A protein site that mixes exposed hydrocarbon with hydroxyl groups, bare backbone and charges poses a chemical problem: a binder must cover the greasy parts while compensating the polar groups for the water they lose. The site here belongs to an HTH arsR-type domain-containing protein from Candidatus Woesearchaeota, and a 73-residue minibinder meets it with two helices. All structures and effects on binding are computed rather than measured, and may be mistaken.

Target sequence: MGYTIIAPFEQDAKALLLGLKEFSIGRVILLVPKGRMQDARKAARMVEGHAVTVEIKDMGSDLVDDMFRLFSTILSRKDPDLFLVNIAAGSLSSASAALSAAFAHGLRAFGKEGKELVMYPVLNLSYYEELSDTKMRILRVLSRHAWLPLQEIAKRLGLSISLLSYHLNGNTSYKGLEAYRLVQLRQDGRQLLVRLSSLGATLMAGAGKA

Starting binder: MDKEQRKRVIEFLKIALKILGKQLKRQIKRFMRLISSGSGDEEEIEFFAKQIKSLRRFIKVIERLIKELEKEQ

Computed backbone of the complex, before any changes:
Amino acid sequence: MGYTIIAPFEQDAKALLLGLKEFSIGRVILLVPKGRMQDARKAARMVEGHAVTVEIKDMGSDLVDDMFRLFSTILSRKDPDLFLVNIAAGSLSSASAALSAAFAHGLRAFGKEGKELVMYPVLNLSYYEELSDTKMRILRVLSRHAWLPLQEIAKRLGLSISLLSYHLNGNTSYKGLEAYRLVQLRQDGRQLLVRLSSLGATLMAGAGKA
Amino acid sequence: MDKEQRKRVIEFLKIALKILGKQLKRQIKRFMRLISSGSGDEEEIEFFAKQIKSLRRFIKVIERLIKELEKEQ
Repeated sequence: MGYTIIAPFEQDAKALLLGLKEFSIGRVILLVPKGRMQDARKAARMVEGHAVTVEIKDMGSDLVDDMFRLFSTILSRKDPDLFLVNIAAGSLSSASAALSAAFAHGLRAFGKEGKELVMYPVLNLSYYEELSDTKMRILRVLSRHAWLPLQEIAKRLGLSISLLSYHLNGNTSYKGLEAYRLVQLRQDGRQLLVRLSSLGATLMAGAGKA
Repeated sequence: MDKEQRKRVIEFLKIALKILGKQLKRQIKRFMRLISSGSGDEEEIEFFAKQIKSLRRFIKVIERLIKELEKEQ
């Protein structure tokens, strides 16, 4: 049993061989954009020739949301130390999205600089592990709406306005959702409106919506 | 990748740079503390030096990705 490599794949099958000699690899999971399935199957057969199991997973039309969702699904309750992310076979877009997902999940990633394998350090900022249950409940409510008034969020969650504001804004000794950059607040007359930030929306796509 | 998706990735990569910058500063402080105290052995000093070098290379990779993504508008 060895490491699992997660690799976005566009066309360059040779780039998928990166890391197979340097690490004990048991499985490779290819993340394949729309329209590349035939190329991916050919690449999988080549990689399987190196005594590894290859799985192919389709990406849909929203590259970023699908990438984060697929990473969350693949890693569900598994040790992130058993995974590596190979960005070398991806496009600028898919490699950048995969690297972003690796950061969010605390995975090691590597790429190609010239002809060499370059390991990237682990960025272990797992928002999913740092957020309290109450903060997660707030984010889930916001994920189903655009802008919501503060009072409506409080009503849906059974929280006082004061407690909700505490989780959104925090104070000098408690970090709120705004400080994590996961929400945006906007004053609309006498109402304070809240929505997910771009980062918040991306993370909630990976958290699995019920 | 459309314009909205590109913006989201760029924003996420910029946050990663901020975190990497903090990590780099932290590792440099640890390294300087070891050097000035005289208490660190050669293996420990080399470990931190390699960590700093690796973080700098990674920061350059992220900066290049952001620059190329912004170039595509």

Each variant is built from the best design so far, called the template, and compared with it. Swaps are always in the binder.

The first variant changes glutamate 11 to asparagine and glutamate 68 to isoleucine, and predicted binding is reduced. In the template, Glu11 on helix 1 grazes the target's Ser198 and Leu199, while Glu68 on helix 2 rests against its Leu92. Isoleucine might seem a natural partner for leucine, but the variant has no reliably modelled position, and neither swap can be singled out.

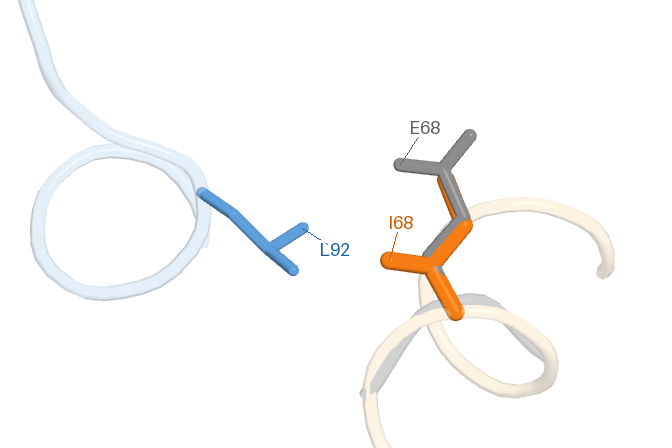
Glutamate 68 to isoleucine beside Leu92, with the variant overlaid on the earlier pose; old side chains are gray, new ones orange and target residues blue. These views use one predicted model apiece and draw its polar contacts as dashes; the text goes by what most predictions agree on, which may be fewer bonds.

Combining leucine 13 to threonine with arginine 57 to isoleucine also reduces predicted binding. Leu13 lightly brushes the target's Ser96, Ser100 and Phe103, and Arg57 lies against its strand residue Val118. Both replacements branch at the beta carbon, which may cost helix stability, but the complex is too uncertain to show new contacts.

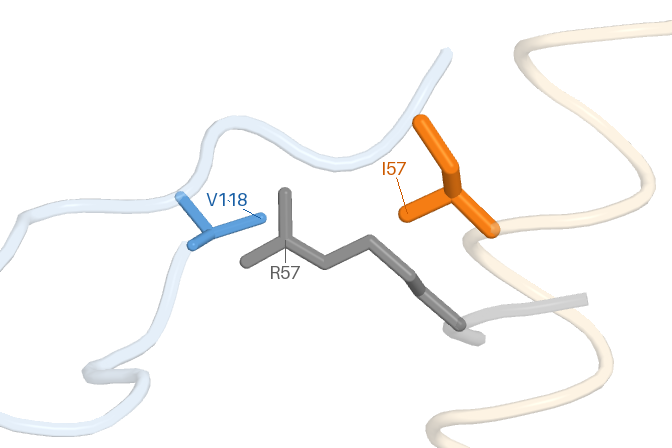
Arginine 57 to isoleucine, with the target's Val118.

With glutamine 5 to arginine and leucine 55 to phenylalanine, predicted binding is reduced. Gln5 sits against the target's Asp62 and Val64 and hydrogen-bonds to the backbone of Leu63; Leu55 covers its Pro121. The larger side chains may crowd these spots, although no dependable pose emerges to confirm it.

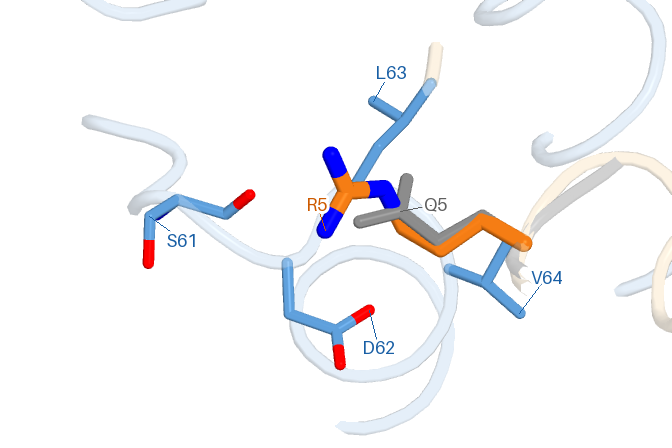
Glutamine 5 to arginine near target residues Ser61, Asp62, Leu63 and Val64, with the variant overlaid on the earlier pose.

Leucine 69 to glutamate, paired with glutamate 72 to lysine, reduces predicted binding. At the end of helix 2, Leu69 leans on the target's Leu92, which Glu72 only skims. A carboxylate could be costly to shield from water there, but the variant's placement is unresolved.

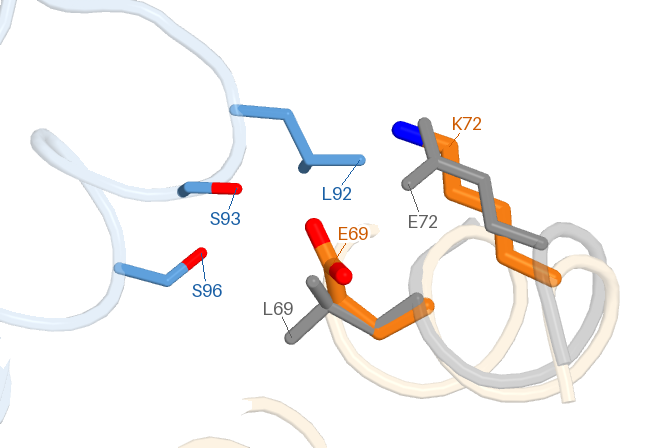
Leucine 69 to glutamate and glutamate 72 to lysine near the target's Leu92, Ser93 and Ser96, with the variant overlaid on the earlier pose.

Predicted binding is reduced when lysine 18 to arginine accompanies glutamate 72 to lysine. Lys18 on helix 1 lies near the target's Arg181, and arginine would leave that pairing of like charges unrelieved. Again the pose is uncertain. Lys72 is common to this variant and the previous one, which makes it suspect without isolating its effect.

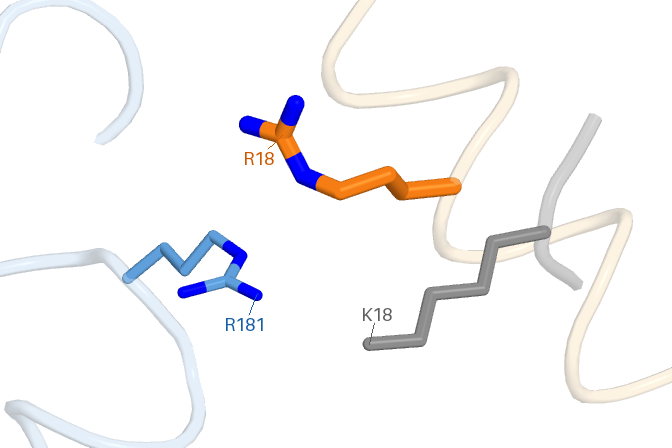
Lysine 18 to arginine, with the target's Arg181.

Leucine 20 to isoleucine together with isoleucine 62 to valine leaves predicted binding essentially unchanged. Binder position 20 still meets the target's Leu123, and position 62 its Phe103. These contacts apparently tolerate small changes in hydrocarbon shape. The starting design remains the template.

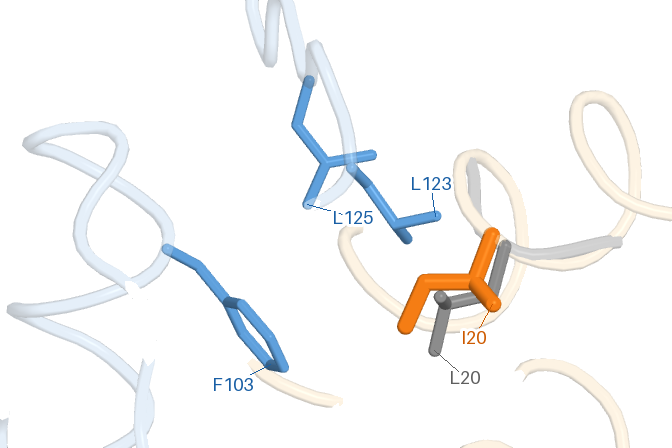
Leucine 20 to isoleucine near the target's Phe103, Leu123 and Leu125, with the old binder overlaid on the new pose.

Changing alanine 16 to proline reduces predicted binding. Ala16 sets its methyl group against the target's Phe103 from the middle of helix 1. Proline lacks the backbone NH that a helix needs, so distortion is a likely cause, though the variant cannot be placed with confidence.

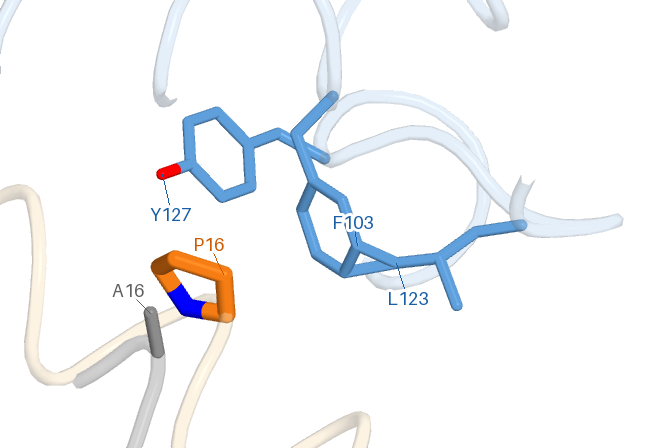
Alanine 16 to proline, with the target's Phe103, Leu123 and Tyr127.

Valine 9 to leucine with leucine 69 to histidine improves predicted binding. Leu9 keeps valine's partners on the target, Val64, Ser96 and Ala97, while offering more hydrocarbon. His69 retains the contact with the target's Leu92 and adds a hydrogen bond to Ser96. An imidazole ring can serve both a greasy neighbor and a hydroxyl, which may explain the gain, but the credit belongs to the pair. Both swaps enter the template.

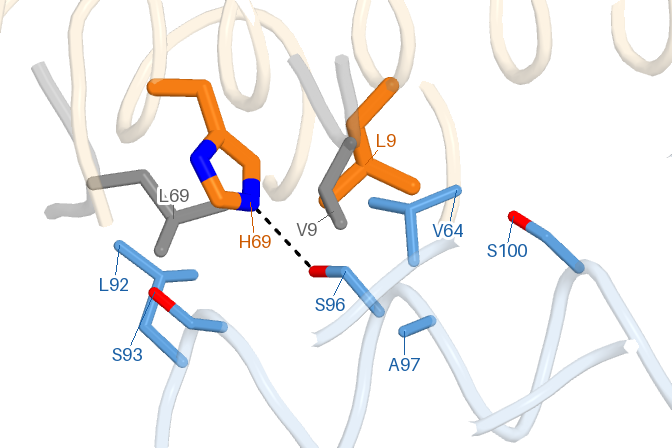
Valine 9 to leucine and leucine 69 to histidine among the target's Val64, Leu92, Ser93, Ser96, Ala97 and Ser100.

Predicted binding is improved by phenylalanine 12 to leucine. On helix 1, Phe12 touches the target's Phe68, Ser100 and Tyr127; leucine keeps these and also reaches Leu199. A smaller, branched side chain seems to fit this largely hydrophobic hollow better than a flat ring, even though the binder's Arg8 loses its salt bridge to Asp65. Leu12 is carried forward.

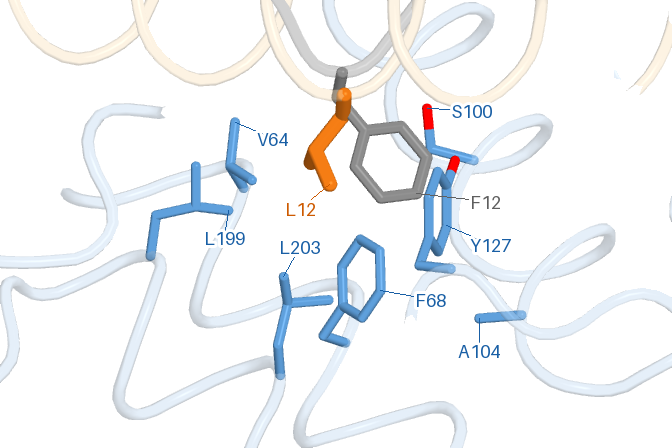
Phenylalanine 12 to leucine amid the target's Val64, Phe68, Ser100, Ala104, Tyr127, Leu199 and Leu203.

For leucine 12 to glycine, predicted binding is sharply reduced. The side chain that filled the hollow is gone, and no trustworthy pose remains. Glycine probably leaves a cavity and loosens the helix as well, so the benefit of shrinking this residue has a limit.

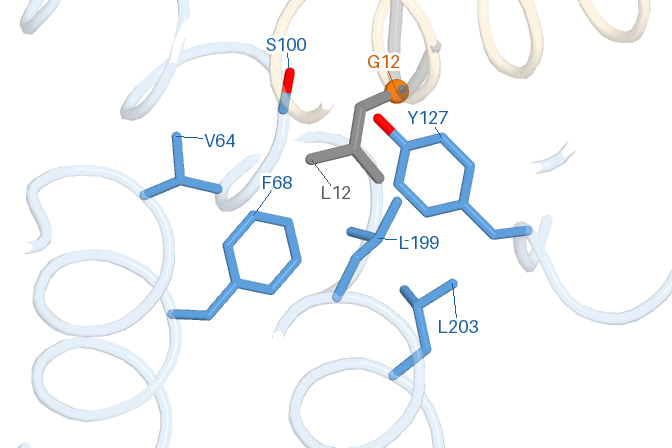
Leucine 12 to glycine amid the target's Val64, Phe68, Ser100, Tyr127, Leu199 and Leu203, with the variant overlaid on the earlier pose.

The next variant takes leucine 13 to histidine and leucine 20 to alanine, and predicted binding is improved. Where Leu13 merely grazed the target's Ser96 and Ser100, His13 settles against the former and hydrogen-bonds to the latter. Ala20 gives up most of the contact with the target's Leu123, while the binder's Arg8 regains Asp65. Histidine plausibly supplies a polar partner that leucine could not, and with more reach than the threonine tried earlier, but its effect is not isolated. Both swaps join the template.

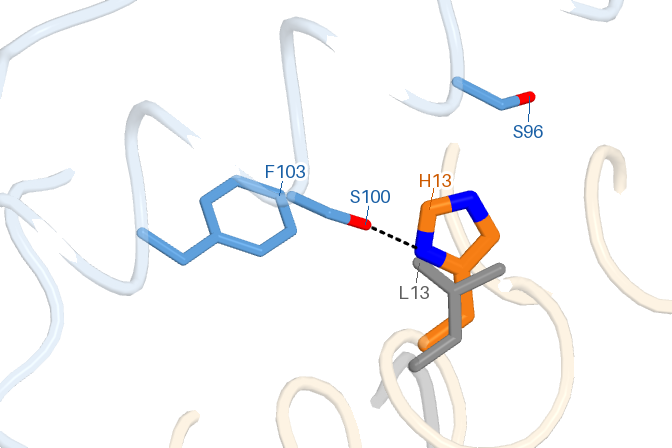
Leucine 13 to histidine, with the target's Ser96, Ser100 and Phe103.

Shortening glutamine 23 to asparagine greatly reduces predicted binding. From helix 1, Gln23 hydrogen-bonds to the backbone of the target's loop residues Val122 and Asn124 and lies against Leu123 and Tyr127. Asn23 only brushes Leu123 and Ser126. The amide is the same, but with one methylene fewer it apparently cannot reach the backbone.

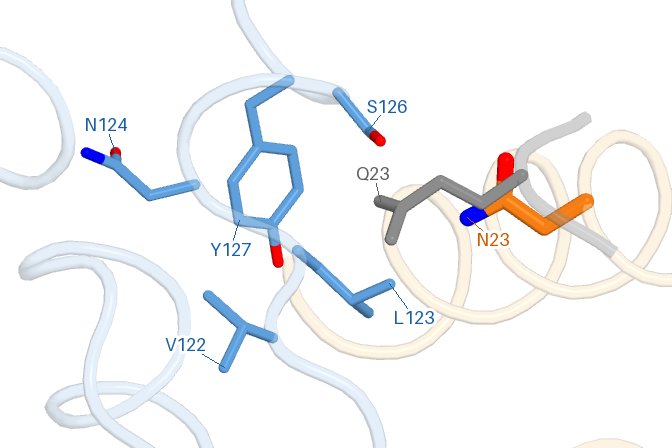
Glutamine 23 to asparagine beside the target's Val122, Leu123, Asn124, Ser126 and Tyr127.

When arginine 8 to tyrosine is combined with glutamate 68 to aspartate, predicted binding is reduced. In this template Arg8 forms salt bridges with the target's Asp62 and Asp65 and a hydrogen bond to Ser198. Tyr8 touches Val64 and Arg181 but makes none of those bonds, whereas Asp68 preserves the contact with Leu92. Losing the positive charge beside an acidic patch is the likelier cause.

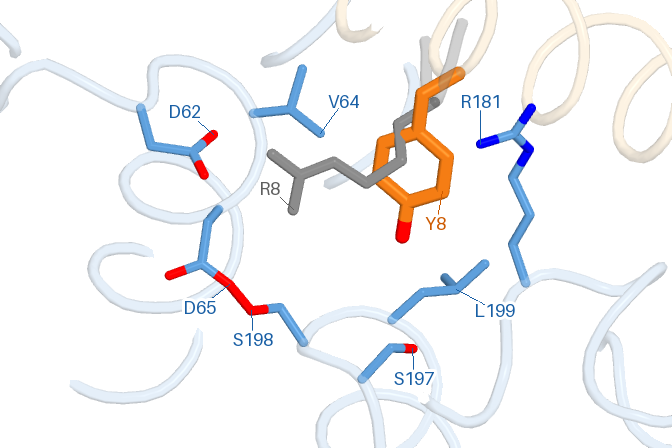
Arginine 8 to tyrosine among the target's Asp62, Val64, Asp65, Arg181, Ser197, Ser198 and Leu199.

Trimming glutamate 11 to aspartate improves predicted binding. Glu11 rests on the target's Leu199; Asp11 keeps that contact and forms a salt bridge with Arg181. The shorter chain seems to hold its carboxylate in a better position, offering a charge that the asparagine tried earlier lacks. Asp11 becomes part of the template.

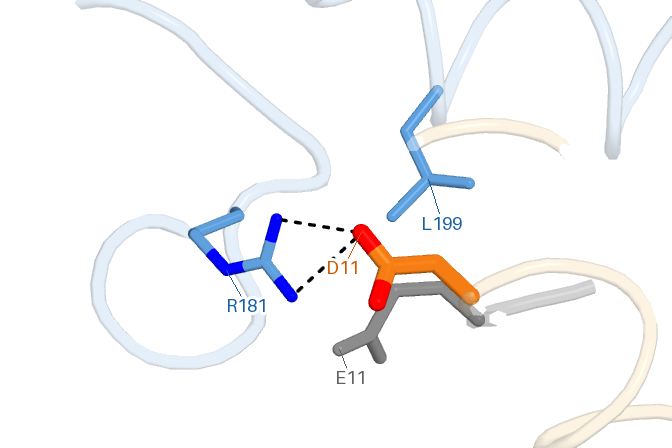
Glutamate 11 to aspartate, with the target's Arg181 and Leu199.

With serine 54 to leucine, predicted binding is markedly reduced. Ser54 on helix 2 hydrogen-bonds to the backbone of the target's Met119. Leucine cannot make that bond and scarcely meets Met119 or Pro121, so a specific polar interaction appears to be traded for almost nothing.

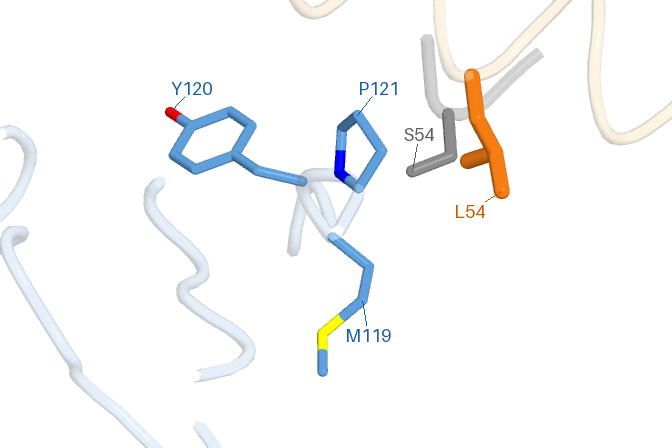
Serine 54 to leucine beside the target's Met119, Tyr120 and Pro121.

Leucine 12 to tyrosine with glutamate 68 to leucine reduces predicted binding by a wide margin. Tyr12 keeps the target's Ser100 and Leu199, meets Phe103 and hydrogen-bonds to the backbone of Ala104, but abandons leucine's contacts with Phe68, Thr202 and Leu203. Leu68 still touches the target's Leu92. A poorly fitting ring would agree with the earlier preference for leucine over phenylalanine, although the second swap may contribute.

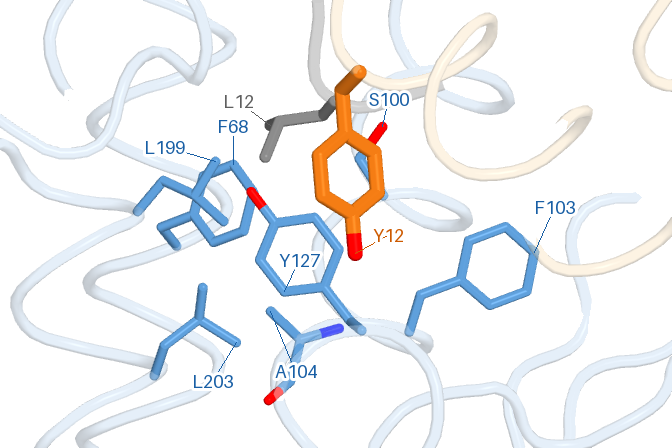
Leucine 12 to tyrosine amid the target's Phe68, Ser100, Phe103, Ala104, Tyr127, Leu199 and Leu203.

The best design overall carries Leu9, Asp11, Leu12, His13, Ala20 and His69. Its predicted binding is much improved over the start, and its interface is modelled with confidence.

Final binder: MDKEQRKRLIDLHKIALKIAGKQLKRQIKRFMRLISSGSGDEEEIEFFAKQIKSLRRFIKVIERLIKEHEKEQ

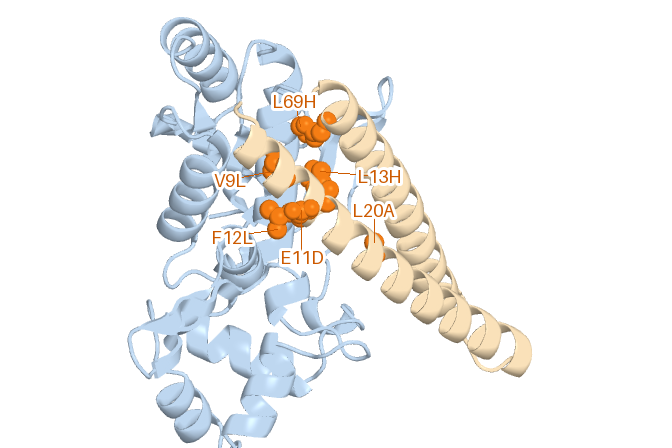
The whole final complex, with the target pale blue, the binder pale orange and side chains that differ from the start as orange spheres.

For this target, the predictions favor a hydrophobic center with precisely placed polar groups around it. Binder position 12 does best with a medium aliphatic side chain in the hollow by the target's Phe68, Leu199 and Leu203. The binder's Leu9, Ile15, Ala16, Ile19 and Phe58 cover the surrounding nonpolar surface. Histidines at 13 and 69 suit the target's Ser100 and Ser96, though each arrived with another swap. Backbone hydrogen bonds call for the reach of glutamine at 23 and a small hydroxyl side chain at 54, while the target's Asp65 and Arg181 are matched by arginine at 8 and aspartate at 11.

The same predictions argue against glycine or an aromatic ring at 12, proline at 16, a shorter amide at 23, hydrocarbon bulk at 54 and, less certainly, removing the charge at 8.